The surface this binder covers has two parts, a stretch of strands with their adjoining loops and a helical face beside it. It belongs to an HPr-rel-A system PqqD family peptide chaperone from a Bacteroidales bacterium, and the sequence shown may be one domain of that protein.

The target: MKVNQSIAISENGFIFNPITGDTFTLNDSGFQILTMLKSGKSQDEIKDKLLSEYEVDELVLERYLQDFISDLKRNNLLLEE

The starting binder, a nanobody of 124 residues: QVQLQESGGGLVQAGGSLRLSCAASGRTSGVRTVGWFRQAPGKEREFVAAINLVDGSSYDADSVKGRFAISRDNAKNTVYLQMNSLKPEDTAVYYCAASDLLIGSLTERNYDYWGQGTQVTVSS

Folding the sequences together gives this model.
């Protein structure tokens, strides 16, 4: 899976998809996840990194990450290859 | 199967304040984002503010930044929009909307449930 190269990402955490016209905003953890996806990190690598930085149950984080990635795919921010 | 009901609209003088409420009922456990939109006569509906119910983060449109504040009371399944320093251009029907998305959306098509709207009229 690959971050859609057509989207615009601002330093403020705004995401604009010029194809759909959709605009989104990310919180700090969401921006961190997106950045790691852009750099080529796997979902497992992202999970491990977030577990090291946040006090959170692993199963809860895994579900959150799956839901977050699903949101990105549904909105054409993340593409399957 | 989420029902949203807005309240708190009305007539107010410029410079005044109103607090809108959005009460959610039904299967609210899947709701992760609540937003406020508004539509003035003859204009397209526009984004006002949104709040993430999971972590409490929020975002306001530039046109209302510093004047409006969105907040939540999870125990009451209610989201509030505090509107201060109101201007005649804030006159509109205000809608609350709900989404199952974790990412914040400023685009109305990403909201699945909508209230009926409440009129806010700001006189000069």
């Amino acid at each position: 899976m690959k971050v859609n190269q057509s989207i615009a990402i601002s330093e403020n955490g705004f995401i604009f998809n010029p194809i759909t016209g959709d605009t989104f905003t990310l919180n700090d953890s969401g921006f961190q996840i997106l950045t790691m996806l852009k750099s080529g990190k796997s979902q497992d690598e992202i999970k491990d990194k977030l577990l090291s930085e946040y006090e959170v149950d692993e199963l809860v984080l895994e579900r959150y990450l799956q839901d977050f990635i699903s949101d990105l795919k549904r909105n054409n921010l993340l593409l399957e290859e | 199967q989420v029902q949203l009901q807005e309240s708190g609209g009305g007539l107010v003088q410029a410079g005044g304040s109103l607090r809108l409420s959005c009460a959610a009922s039904g299967r609210t456990s899947g709701v992760r984002t609540v937003g406020w939109f508004r539509q003035a006569p003859g204009k397209e509906r526009e984004f006002v503010a949104a709040i993430n119910l999971v972590d409490g983060s929020s975002y306001d449109a530039d046109s209302v930044k510093g004047r409006f504040a969105i907040s939540r009371d999870n125990a009451k399944n209610t989201v509030y929009l505090q509107m201060n320093s109101l201007k005649p251009e804030d006159t509109a029907v205000y809608y609350c909307a709900a989404s199952d998305l974790l990412i914040g959306s400023l685009t109305e098509r990403n909201y699945d449930y909508w209230g009926q709207g409440t009129q806010v009229t700001v006189s000069s």

Numbering runs sequentially along each chain rather than following an antibody scheme. At the outset, the nanobody's CDR3 loop runs along target residues Asp22 to Leu26 and reaches the helix between Tyr64 and Arg74, with CDR1 and CDR2 touching alongside. Each trial mutates the parent sequence, meaning the best binder so far. Every structure and binding effect here comes from computation, not from experiment.

Q: Would you expect Leu101 to Phe with Thr107 to Asn, both in CDR3, to loosen the binder's hold?

A: Yes, the predicted hold loosens. In the parent, Leu101 rests against the target's Asp71, while Thr107 touches target Asp22 and hydrogen bonds to the backbone of target Thr23. The variant cannot be placed reliably. An aromatic ring may fit poorly beside the helix, but this trial cannot separate the mutations.

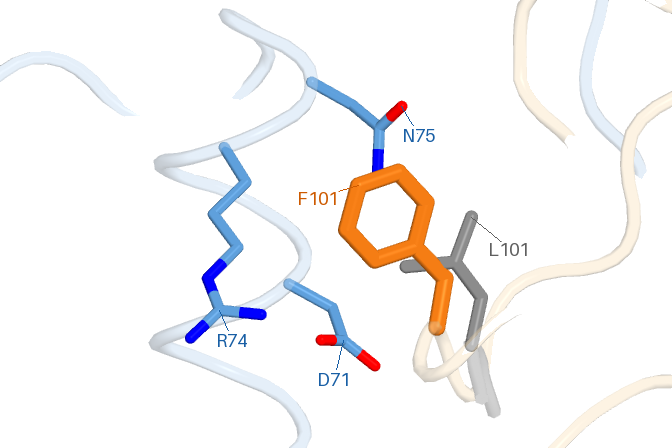
Leu101 to Phe near target Asp71, Arg74 and Asn75, with the old side chain gray, the new one orange and target residues blue. Dashes in these pictures mark polar contacts in a single prediction; the discussion ignores those that don't recur across predictions.

Q: How does Thr107 to Asn with Asn110 to His fare against the parent sequence?

A: It fares better in the prediction and becomes the parent. Asn107 keeps the bond to the target's Thr23 backbone, though it leaves Asp22. Further along CDR3, Asn110 only grazed the target, whereas His110 lies against Asp22 and Phe24 and hydrogen bonds to Asn75. A polar ring plausibly suits this mixed patch, though the credit is shared.

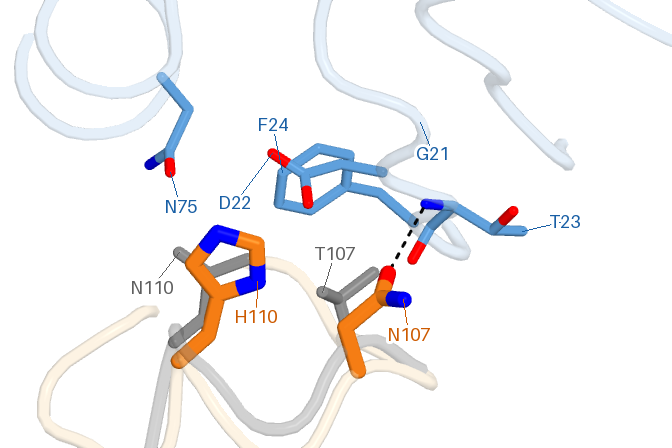
Thr107 to Asn and Asn110 to His beside target Asp22, Thr23, Phe24 and Asn75.

Q: Could you check whether Asn52 to Ser, in CDR2, gives the target a stronger partner?

A: No, a roughly equivalent one is predicted, so the parent stays. Neither side chain touches the target consistently. The binder's Ile103 gains a backbone hydrogen bond to target Asp71, with no evident benefit.

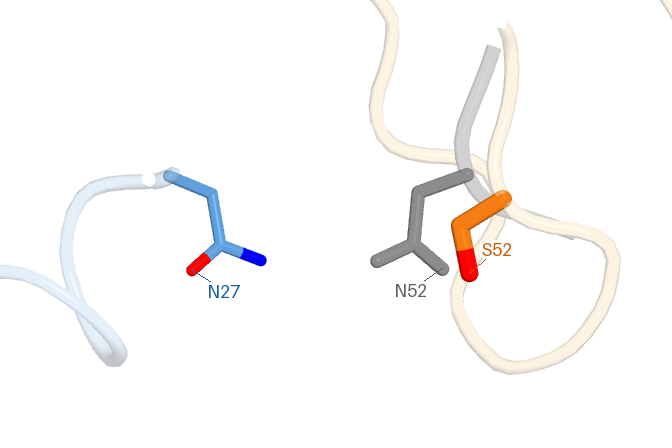
Asn52 to Ser, shown with target Asn27.

Q: Does Ser105 to Val with His110 to Tyr reduce how well the binder holds on?

A: Yes, the computed hold is greatly reduced, and no trustworthy arrangement emerges. Ser105 and His110 both lie against the target's Phe24 in the parent. Branching at one position or a longer ring at the other could crowd that area.

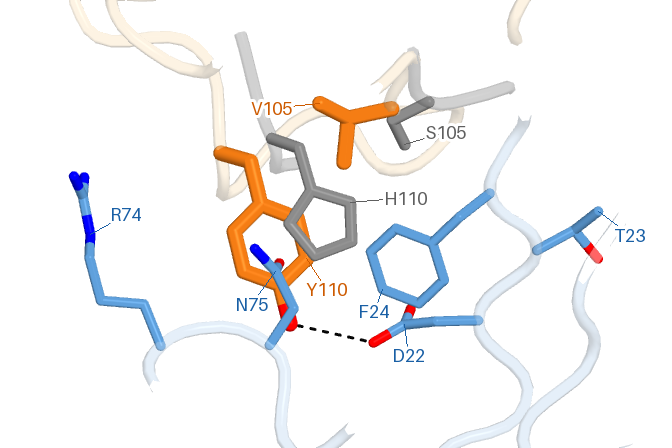
Ser105 to Val and His110 to Tyr around target Asp22, Phe24 and Asn75.

Q: Is binding diminished by Arg32 to His in CDR1 with Asp100 to Asn in CDR3?

A: Yes, predicted binding is sharply diminished, and the binder's placement becomes uncertain. Arg32 formed a salt bridge with the target's Asp67, and Asp100 with its Arg74. Both replacements are largely uncharged, so lost charge pairing along the helix is a likely cause.

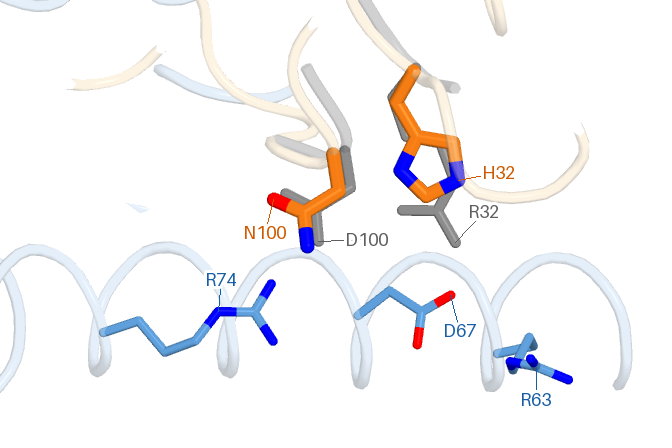
Arg32 to His and Asp100 to Asn facing target Arg63, Asp67 and Arg74.

Q: Would you expect Leu101 to Gly with Leu102 to Val to loosen the hold?

A: Yes, it loosens in the model, which finds no dependable placement. Leu101 covered the target's Asp71, and Leu102 lay across its Tyr64, Asp67 and Phe68. Trimming both probably removes helix packing, and glycine may also make the loop floppier.

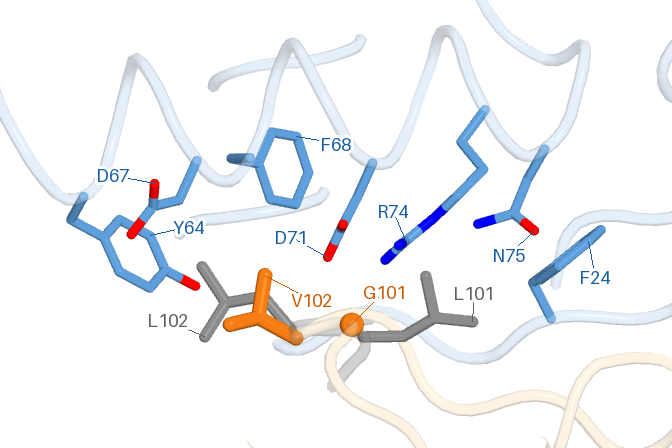
Leu101 to Gly and Leu102 to Val against target Tyr64, Asp67, Phe68 and Asp71.

Q: How does Leu101 to Arg compare with the parent?

A: It is predicted to fare better, and Arg101 is carried forward. The arginine still touches the target's Asp71 but also reaches Arg74 and hydrogen bonds to Asn75. The binder's Ile103 now meets target Leu72, and Ser105 bonds to the target's Thr23 backbone. These gains apparently outweigh placing a positive charge near Arg74.

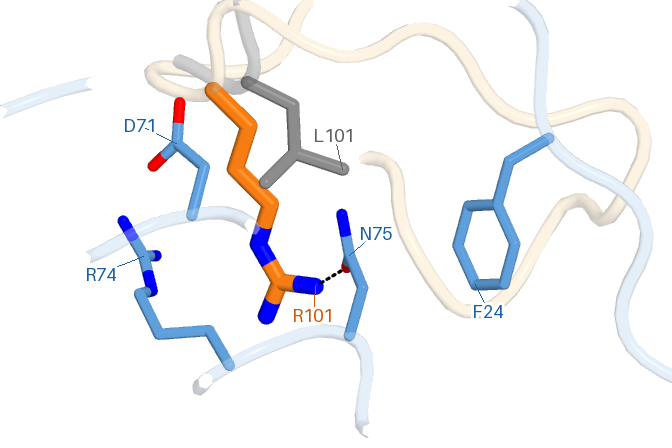
Leu101 to Arg beside target Asp71, Arg74 and Asn75.

Q: Does Arg101 to Gly with Ser105 to Gly give the target a stronger partner?

A: No, the calculation gives a much weaker one, with no settled position on the target. Gone are the side chain that reached target Asp71, Arg74 and Asn75 and the serine that met target Thr23 and Phe24. The glycines may cost both contact and loop rigidity.

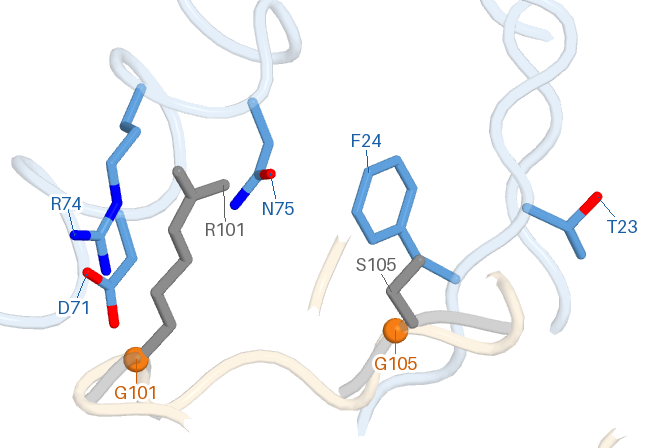
Arg101 to Gly and Ser105 to Gly near target Thr23, Phe24, Asp71 and Asn75.

Q: May I ask whether Ser105 to Trp reduces the binder's hold?

A: Yes, the predicted hold falls steeply, and the complex cannot be modelled with confidence. This time the effect belongs to position 105 alone. Serine fits close against the target's Thr23 backbone and Phe24, where a bulky indole probably has no room.

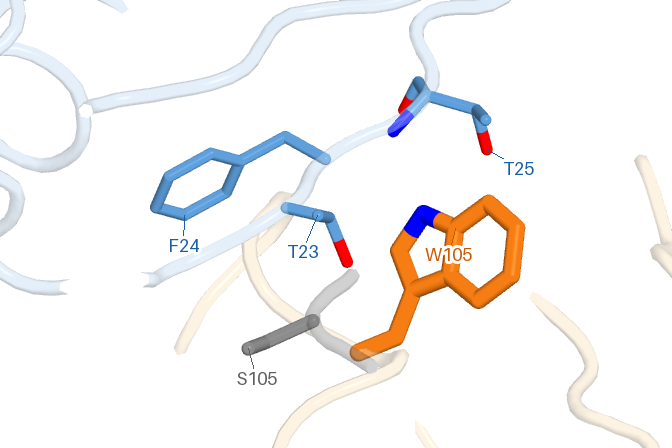
Ser105 to Trp beside target Thr23, Phe24 and Thr25.

Q: Is binding diminished in the Gly104 to Leu variant?

A: No, predicted binding is enhanced, and Leu104 joins the parent. This CDR3 position keeps its backbone pairing with the target's Thr25 and trades a further hydrogen bond to that residue for side-chain packing. The binder's Ile103 gains a backbone bond to target Asp71, while Ser105 loses its bond to target Thr23. Leucine seems to cover surface that glycine left bare, and may steady the loop.

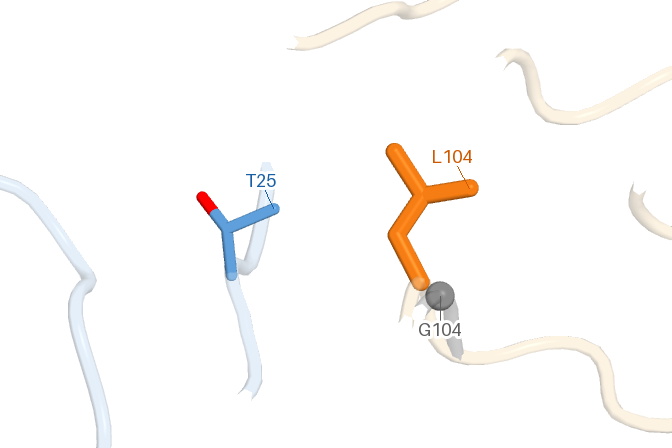
Gly104 to Leu at target Thr25.

Q: Would you expect Arg109 to Ser with His110 to Asn to loosen the hold?

A: Yes, the modelled hold loosens. Arg109 in CDR3 formed a salt bridge with the target's Asp22, and His110 lay against Asp22 and Phe24, but the smaller replacements only brush these residues. The binder's Leu102 also loses target Phe68, and Ile103 its bond to target Asp71, suggesting effects along the loop.

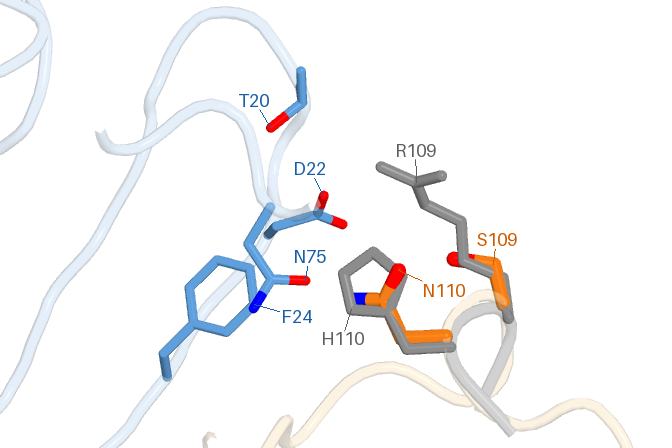
Arg109 to Ser and His110 to Asn near target Asp22, Phe24 and Asn75.

Q: How does Leu102 to Val with Arg109 to Ile fare against the parent?

A: It fares worse by prediction. Val102 keeps the target's Asp67 and Phe68 and adds packing on Asp71, but falls short of Tyr64. Ile109 has no charge to offer target Asp22 and hardly reaches it. Either loss could matter.

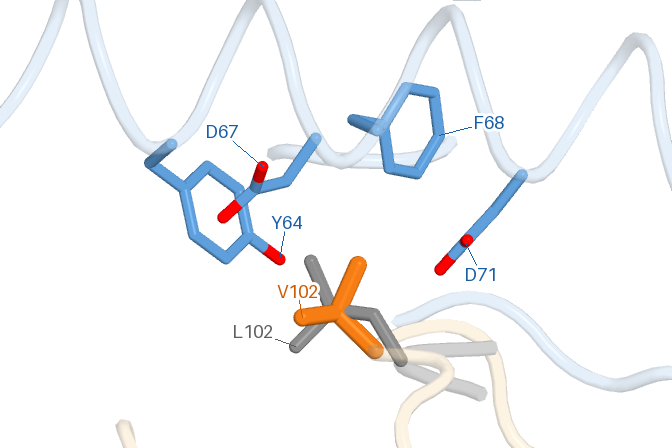
Leu102 to Val among target Tyr64, Asp67, Phe68 and Asp71.

Q: Could you check whether Asn52 to Ser with Arg109 to Lys makes a stronger partner?

A: Yes, a stronger partner is predicted, and both mutations are kept. Lys109 preserves the salt bridge to the target's Asp22, while Ser52 makes no lasting contact. The serine alone made little difference in an earlier parent, which hints at the lysine, but the contacts do not explain the gain.

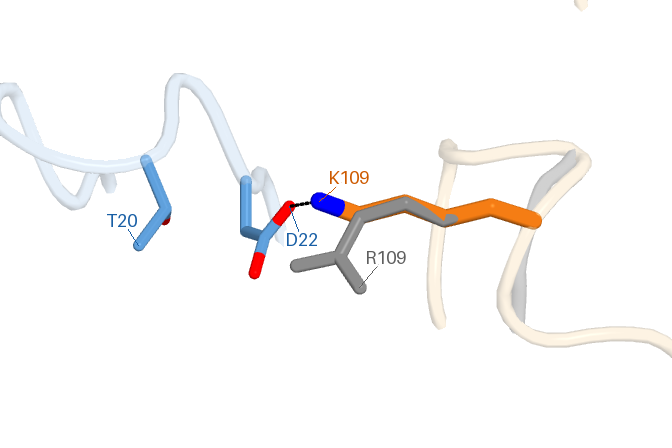
Arg109 to Lys near target Thr20 and Asp22.

Q: Does Lys109 to Tyr reduce how well the binder holds on?

A: Yes, the computed hold is reduced. Tyrosine gives up the salt bridge to the target's Asp22 and finds no stable contact instead. The binder's Asn107 swaps its packing on target Asp22 and its bond to the Thr23 backbone for a hydrogen bond to Asp22, and Leu106 leaves target Phe14. The positive charge appears to anchor this part of the loop.

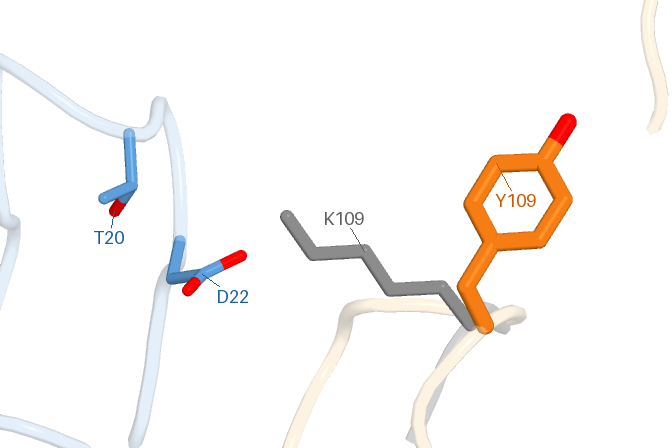
Lys109 to Tyr near target Thr20 and Asp22.

Q: Is binding diminished by Arg32 to Asn with Arg101 to Leu?

A: Yes, it is predicted to be diminished. Asn32 loses the salt bridge to the target's Asp67, and Leu101 trades target Arg74 and Asn75 for Asp71. The binder's Leu102 and Ile103 lose contacts with that aspartate, though His110 regains its bond to target Asn75. The missing salt bridge is a plausible cause, but it is not isolated.

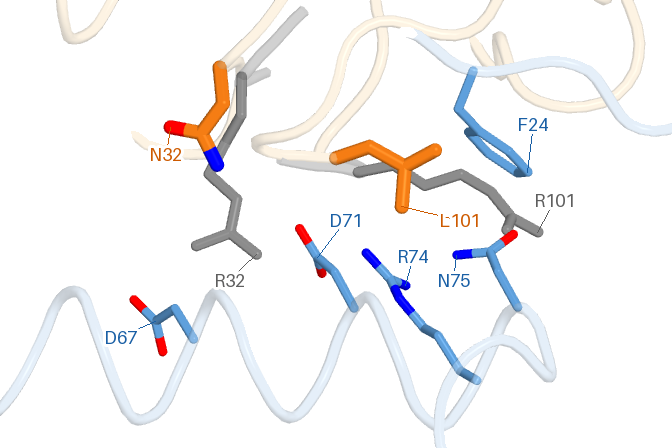
Arg32 to Asn and Arg101 to Leu along target Asp67, Asp71, Arg74 and Asn75.

Q: Would you expect Tyr59 to Ile in CDR2 with Leu102 to Ile to loosen the hold?

A: Yes, the predicted hold loosens. Ile59 still touches the target's Phe14 and Thr25, and Ile102 meets the same helix residues as leucine did. The contacts leave the result unexplained, though side-chain shape may matter.

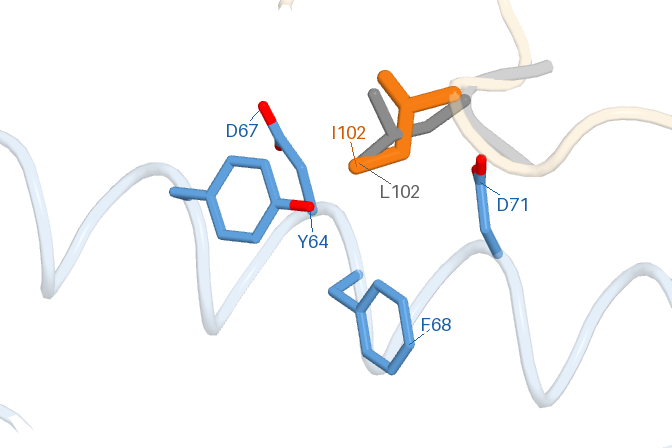
Leu102 to Ile among target Tyr64, Asp67, Phe68 and Asp71.

Q: How does Thr33 to Ser in CDR1 with Arg101 to Leu compare with the parent?

A: It fares better in the model and becomes the parent. Position 33 has no lasting target contact either way. Leu101 returns to the target's Asp71, giving up Arg74 and Asn75 but ending the clash of like charges. The binder's Asp55 now packs against and hydrogen bonds to target Tyr64, and Leu106 gains target Thr25, while Leu102 loses packing on target Asp71 and Ile103 on target Leu72. Since arginine beat leucine earlier, the preference at 101 may depend on its surroundings, or Ser33 may help indirectly.

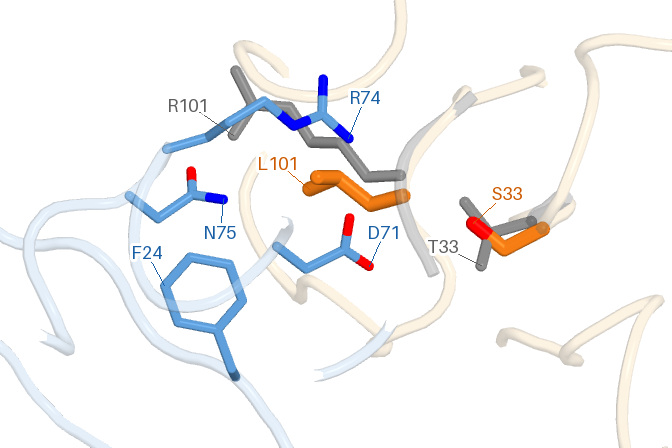
Thr33 to Ser and Arg101 to Leu, shown with target Asp71, Arg74 and Asn75.

Q: Does Tyr59 to Gln with Lys109 to Thr give the target a stronger partner?

A: No, a weaker one is predicted. Gln59 keeps the target's Phe14 and Thr25 and adds a hydrogen bond to Thr25. The binder's Arg32 gains packing on target Asp67, and His110 a bond to target Asp22. Thr109, however, scarcely reaches Asp22, and the additions apparently cannot make up for losing the salt bridge, the aromatic ring or both.

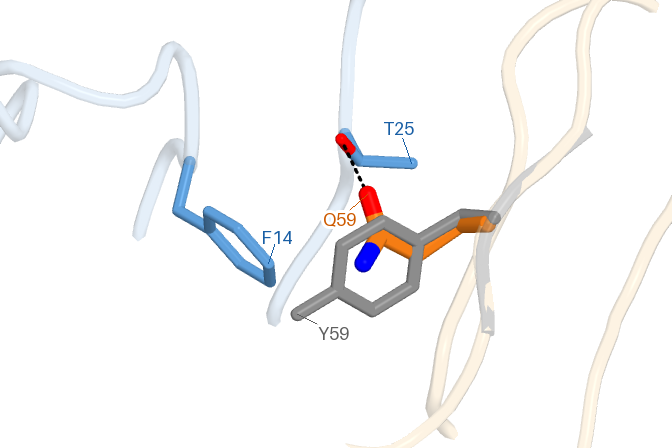
Tyr59 to Gln beside target Phe14 and Thr25.

Q: Does Asp55 to Tyr with Tyr59 to Trp, both in CDR2, reduce the binder's hold?

A: Yes, the predicted hold is greatly reduced. Tyr55 touches the target's Tyr64 but lacks the aspartate's hydrogen bond, while Trp59 stays on target Phe14 and Thr25. The binder's Val54 loses target Tyr64, and Leu102 loses target Phe68, so the added bulk may push the binder off its seat on the helix.

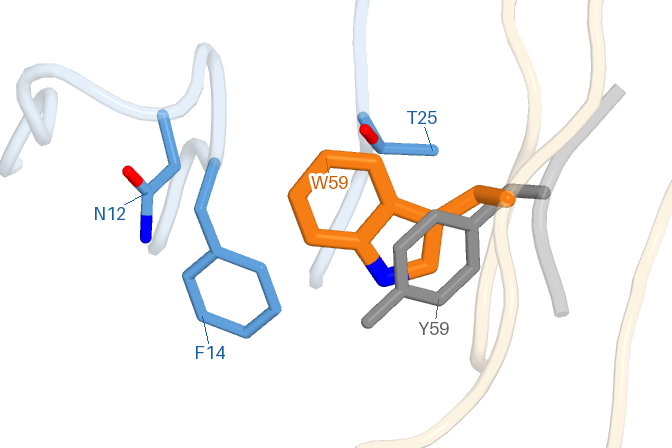
Tyr59 to Trp near target Asn12, Phe14 and Thr25.

The best design overall is the one made by Thr33 to Ser with Arg101 to Leu. It also carries Ser52, Leu104, Asn107, Lys109 and His110, has a confidently modelled interface, and is predicted to bind far better than the starting nanobody.

Its sequence: QVQLQESGGGLVQAGGSLRLSCAASGRTSGVRSVGWFRQAPGKEREFVAAISLVDGSSYDADSVKGRFAISRDNAKNTVYLQMNSLKPEDTAVYYCAASDLLILSLNEKHYDYWGQGTQVTVSS

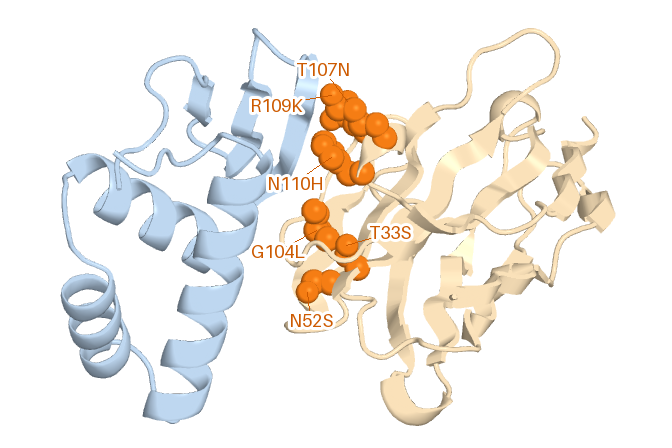
The final complex, with the target pale blue, the binder pale orange and side chains that differ from the start as orange spheres.

For this target, the predictions favor a CDR3 that joins the strand to the helix. Binder residues Leu104 and Leu106 pair their backbones with target Thr25 and Thr23 and cover them with aliphatic side chains. Leu102 and Ile103 supply hydrophobic packing across target Phe24, Leu26, Tyr64 and Phe68. Between the strand-pairing leucines, position 105 does best as a small serine, while the polar Asn107 and His110 meet target Asp22, Thr23, Phe24 and Asn75.

Around this core, the predictions favor complementary charges: binder Lys109 for target Asp22, Arg32 for target Asp67 and Asp100 for target Arg74. The evidence is clearest at 109, where every variant with an uncharged residue does worse. Position 101 accepts leucine or arginine. In CDR2, Asp55 against target Tyr64 and Tyr59 against target Phe14 and Thr25 are worth keeping.

The predictions argue against removing those salt bridges or putting tryptophan at 105. More tentatively, since these mutations came in pairs, they also disfavor glycine or phenylalanine at 101, valine or isoleucine at 102, valine or glycine at 105, and larger aromatic rings at 55, 59 and 110.